The target is the molybdopterin synthase small subunit from an unclassified Candidatus Bathyarchaeota archaeon.

Target sequence: MFDLRVKVKAYATIRDAIGASVEVRLHEGASVKDLLNELTRSHGKSSSERVLDQSGGLLPYVKLLVNGRDIDLLNRLETKLKDGDEVALFPPVGGG

Starting antibody Fv, with VH and VL each numbered sequentially: VH: EVQLAESGGGLVQPGGSLRLSCAASGFTFSSYDMHWVRQVTGNGLEWVSTILSGGITFYSDSVKGRFTVSRENAKNALFLQINGLRAGDTAVYYCAREVEGETDYIDLWGRGTLVTVSS VL: DIQMTQSPSSLSASLGDRVTITCRASQTVRNYLNWYQQKPGKAPKLLIYGASNLHIGVPSRFSGSGSGTDFTLTISSLQPEDFATYYCQQIYNIWSRTFGQGTRLEIK

All structures here are modeled, so every effect on binding is a prediction rather than a measurement.

## Design 1

With VH L52→F, S53→N and T57→P, the antibody scores above the starting design and becomes the incumbent. VH L52 only grazed target S48, and VH S53 had no stable partner. The new phenylalanine packs against target K45, and the asparagine hydrogen-bonds to it. Proline, lacking a backbone NH, trades threonine's hydrogen bonds with target Q54 for packing on Q54 and S55. Although VH E98 and E100 lose hold of K45, the new contacts plausibly compensate. No substitution can be credited individually.

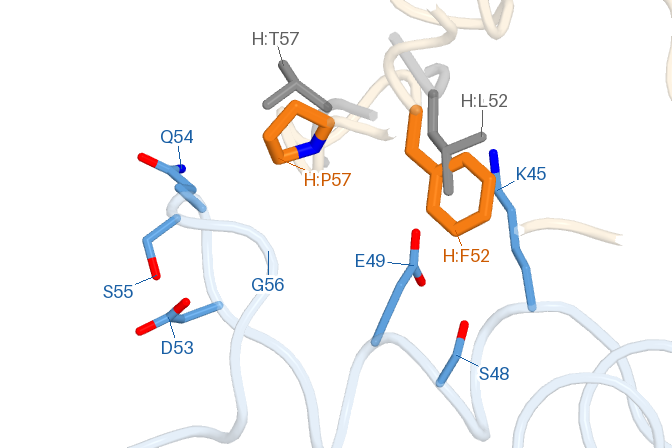
VH T57→P and L52→F near target K45, S48 and Q54, with old side chains gray, new ones orange and target residues blue. Each close-up shows one of several predicted models, with close polar atoms joined by dashes; the discussion ignores those that don't recur across predictions.

## Design 2

VL I94→S is predicted to diminish binding sharply, and the complex can no longer be modeled reliably. Isoleucine packed against target N37 and T40 while its backbone hydrogen-bonded to N37. Serine retains the backbone groups, so the loss of nonpolar bulk is the likely cause.

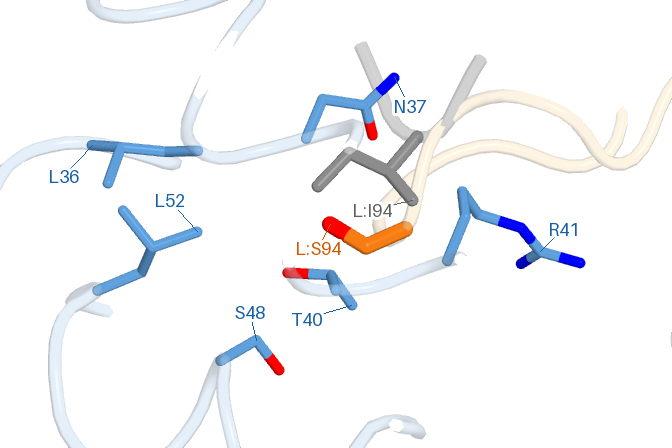
VL I94→S beside target N37 and T40.

## Design 3

The VH P57→Y variant scores below the incumbent. Tyrosine keeps the packing on target Q54 and S55 and restores a backbone hydrogen bond to Q54. These contacts do not explain the decline; proline's restraint of CDR-H2 may matter more.

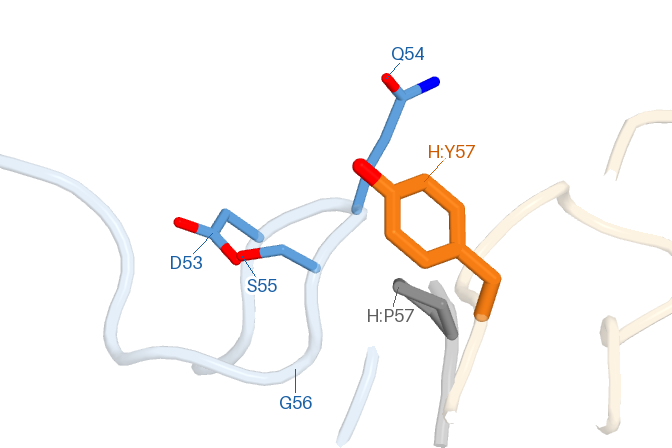
VH P57→Y beside target Q54 and S55.

## Design 4

Combining VH I56→L with VL I94→K gives a much poorer predicted binder, whose placement is uncertain. VH I56 lay against target E49 and L52. Leucine preserves its hydrophobic character, whereas lysine brings a charge to the packing site at target N37 and T40. The VL substitution is the stronger suspect, though it is not isolated.

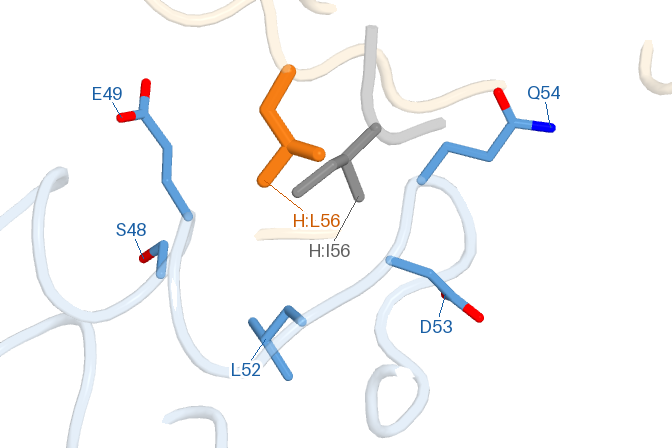
VH I56→L near target S48, E49 and L52.

## Design 5

VH N53→E together with VL W95→N scores far below the incumbent and yields no dependable binding mode. VL W95 rested on target K33, L36, L52 and L77 and hydrogen-bonded to the K33 backbone. Small, polar asparagine probably cannot cover this largely nonpolar patch. Glutamate replaces the hydrogen-bond partner of target K45, with an effect that cannot be separated.

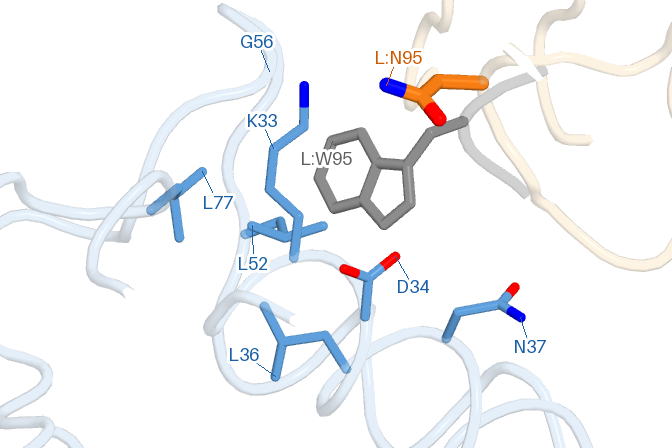
VL W95→N, overlaid on the earlier design's pose, near target K33, L36, L52 and L77.

## Design 6

Pairing VH N53→E with VL I94→T is predicted to diminish binding greatly, leaving the pose unresolved. Glutamate could in principle pair with target K45, but no benefit is evident. Threonine is branched like isoleucine yet smaller and more polar, and may pack less well on target N37 and T40.

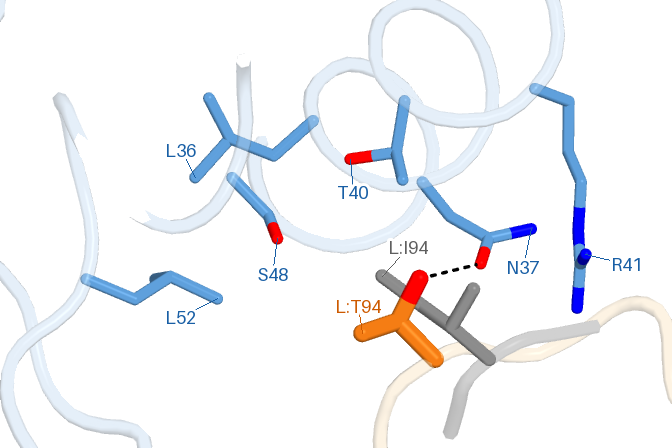
VL I94→T near target N37, T40 and R41.

## Design 7

The design carrying VH F52→N, VL R30→I and VL Y32→W is a far poorer predicted binder, with no trustworthy pose. It removes the ring lying on target K45 and the salt bridge from VL R30 to target E38, and it enlarges the ring that lay against target R41. Any of these could be responsible.

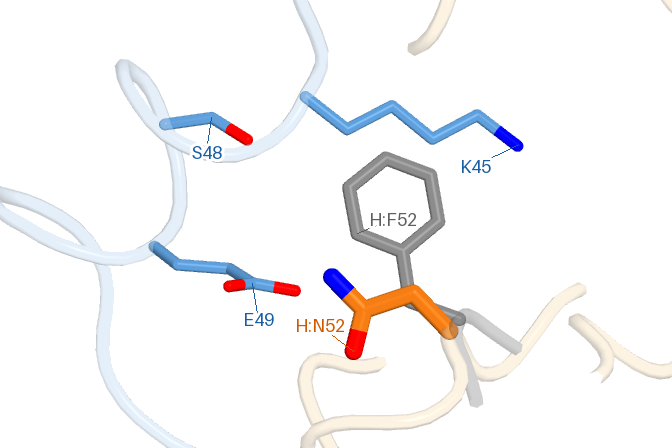
VH F52→N near target K45, S48 and E49.

## Design 8

With VH G54→L and VL I94→T, the antibody scores well below the incumbent and has no settled position on the target. The glycine made only marginal contact with target Q54, and leucine could strain this turn. Threonine again reduces the nonpolar surface available to target N37 and T40, so the causes are confounded.

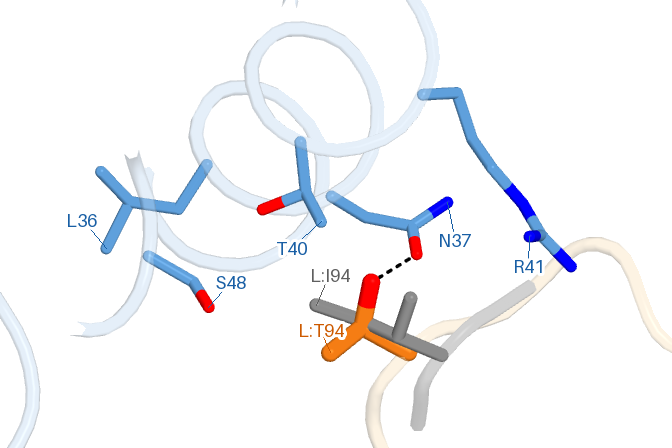
VL I94→T alongside target L36, N37 and T40.

## Design 9

VH F52→L plus VL I94→A is predicted to diminish binding severely, and no credible complex emerges. The first restores a leucine that did not pack on target K45 in the starting design. The second leaves only a methyl group for target N37 and T40, suggesting that nonpolar character without size is insufficient.

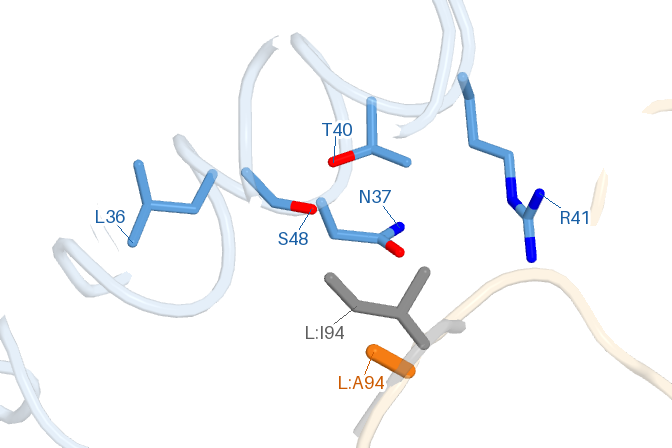
VL I94→A, overlaid on the earlier design's pose, near target N37 and T40.

## Design 10

Substituting VH D33→A and VL R30→I produces a much poorer predicted binder that cannot be placed with confidence. Each substitution removes a salt bridge, to target K45 and E38 respectively. Charge pairing probably helps orient the antibody, but the contribution of each pair is unknown.

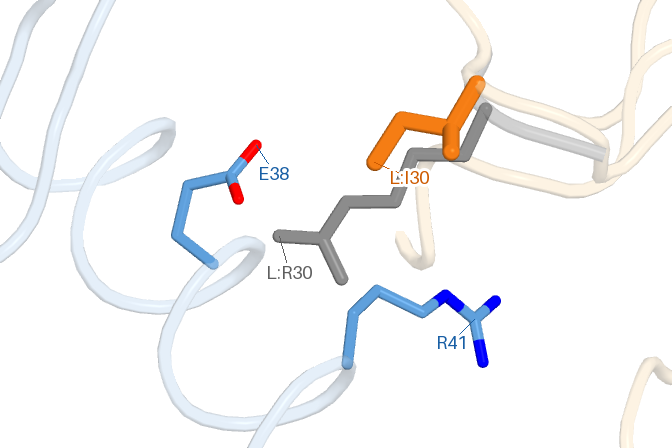
VL R30→I, overlaid on the earlier design's pose, near target E38 and R41.

## Design 11

VH I56→L with VL I91→N is predicted to boost binding, and both substitutions enter the incumbent. Leucine keeps isoleucine's contacts with target E49 and L52 and also reaches S48, while VH F52 gains packing on E49. VL N91 preserves the backbone hydrogen bond to target R41. The new contacts point to leucine, without proving it responsible. Its acceptability here also further implicates VL I94→K in design 4.

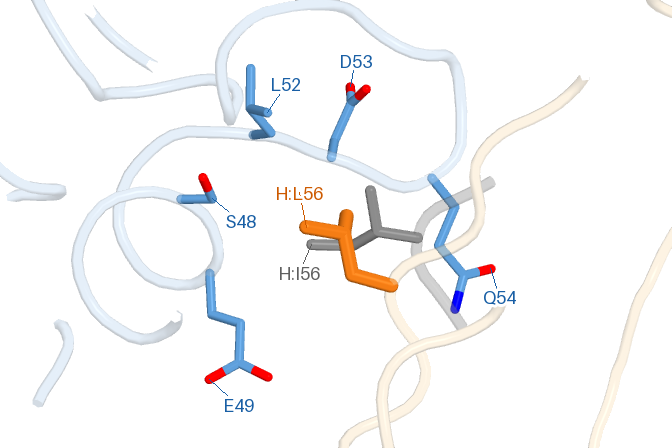
VH I56→L beside target S48, E49 and L52.

## Design 12

The combination of VH L56→I and VL N93→D scores below the incumbent. Isoleucine packs on target L52 and D53 but gives up S48 and E49, and VH F52 also loses E49. VL N93 only brushed target N37 and R41, whereas aspartate sits near the like charge of target D34. Lost packing and repulsion may both contribute, despite a new backbone hydrogen bond from VH G54 to target Q54.

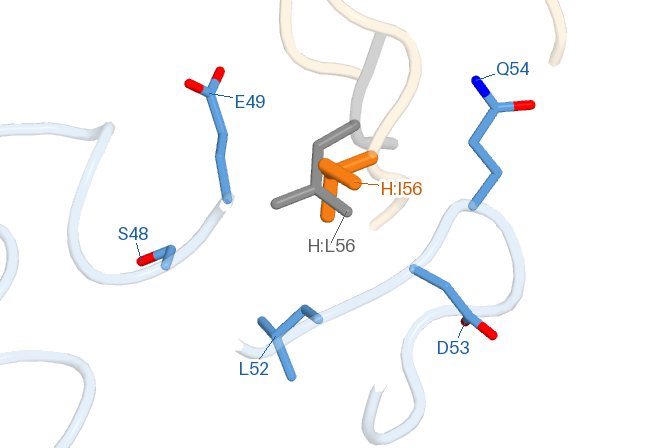
VH L56→I near target E49, L52 and D53.

## Design 13

VL Y32→P makes a far better predicted binder, which becomes the incumbent. Tyrosine packed on target R41, while proline has no persistent target contact. The gains appear nearby: VL T28 and R30 now pack on target F2, and VL R30 hydrogen-bonds to the backbone of target R25. Proline probably acts indirectly, by reshaping CDR-L1 or letting it approach more closely.

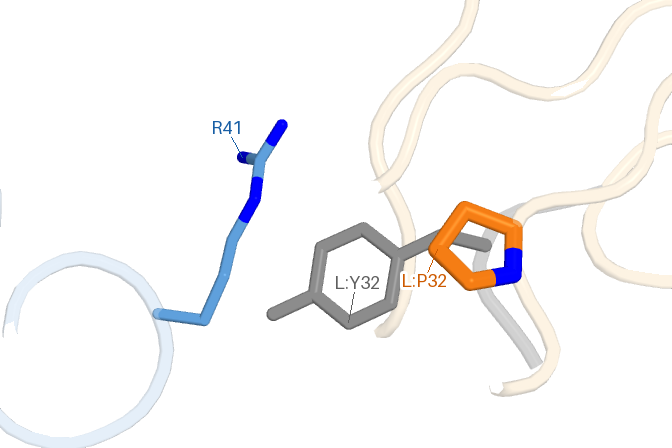
VL Y32→P near target R41.

## Design 14

Together, VH D33→N, VL Y92→Q and VL I94→L score far below the incumbent, with no convincing pose. Asparagine lacks the charge that paired with target K45. Glutamine replaces a tyrosine that hydrogen-bonded to target E38 and packed on E38 and R41. Leucine matches isoleucine in size but branches differently, which may not suit target N37 and T40. The effects cannot be disentangled.

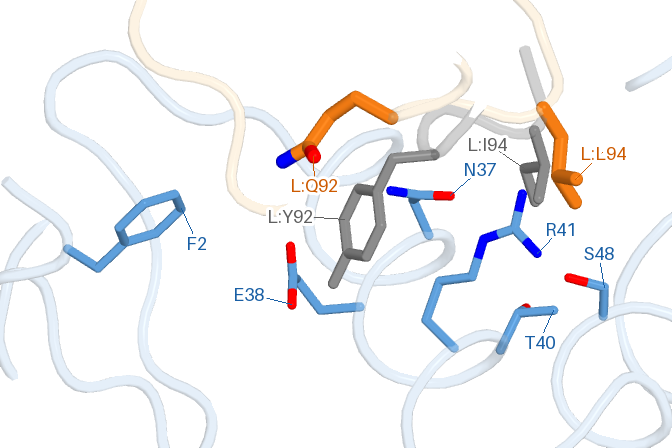
VL I94→L and Y92→Q, overlaid on the earlier design's pose, near target N37, E38, T40 and R41.

## Design 15

VH P57→G with VL Y92→W is predicted to diminish binding. Glycine exchanges packing on target Q54 for a backbone hydrogen bond and probably loosens the loop. Tryptophan keeps the packing and backbone hydrogen bond at target R41 and reaches F2, but loses tyrosine's hydrogen bond and packing at E38. Either trade could account for the result.

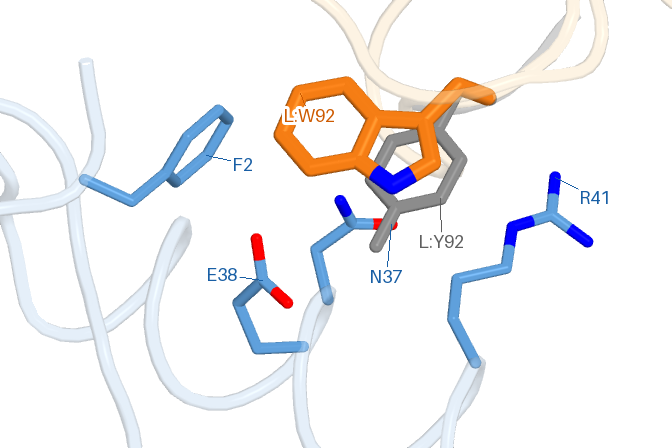
VL Y92→W near target F2, E38 and R41.

## Design 16

VL N31→S scores about level with the incumbent and is not carried forward. Neither side chain makes lasting contact with the target, consistent with a neutral exchange of small polar residues.

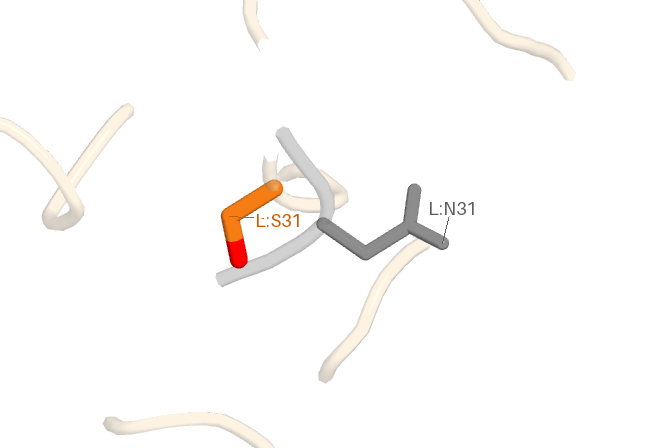
VL N31→S, with no target residue close enough to be drawn.

## What the predictions favor

Design 13 is the best overall and scores far above the start, with a confidently modeled interface. It carries VH L52→F, S53→N, I56→L and T57→P, and VL Y32→P and I91→N.

Final sequence: VH: EVQLAESGGGLVQPGGSLRLSCAASGFTFSSYDMHWVRQVTGNGLEWVSTIFNGGLPFYSDSVKGRFTVSRENAKNALFLQINGLRAGDTAVYYCAREVEGETDYIDLWGRGTLVTVSS VL: DIQMTQSPSSLSASLGDRVTITCRASQTVRNPLNWYQQKPGKAPKLLIYGASNLHIGVPSRFSGSGSGTDFTLTISSLQPEDFATYYCQQNYNIWSRTFGQGTRLEIK

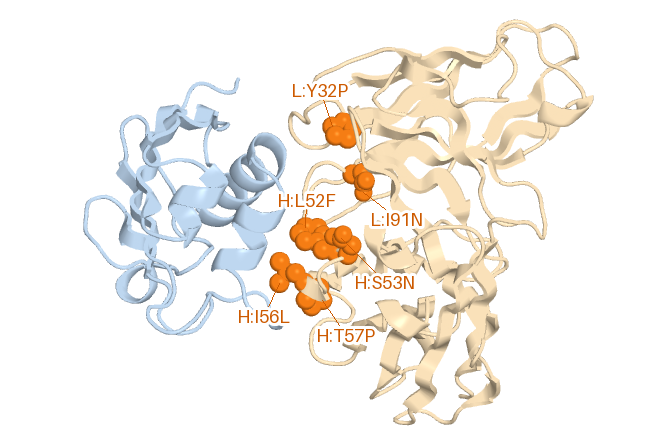
The final complex, with the target pale blue, the antibody pale orange and side chains that differ from the start as orange spheres.

The predictions favor large hydrophobic side chains against the target surface from K33 to T40: isoleucine at VL 94 and tryptophan at VL 95. Every design replacing VL I94 is a far poorer predicted binder, although only serine is tested alone. Target K45 is best served by an acid at VH 33, an aromatic ring at VH 52 and a hydrogen-bonding amide at VH 53, with VH L56 packing on the neighboring S48, E49 and L52. Target E38 pairs with VL R30 and Y92, and target R41 with VH D104 and the CDR-L3 backbone. Several of these preferences rest on combined substitutions or modeled contacts alone.

Proline is favored at VL 32 and VH 57, probably for the loop shapes it supports. The predictions argue against shrinking the hydrophobic anchors or making them polar, removing the salt bridges to target K45 and E38, and placing an acid near target D34.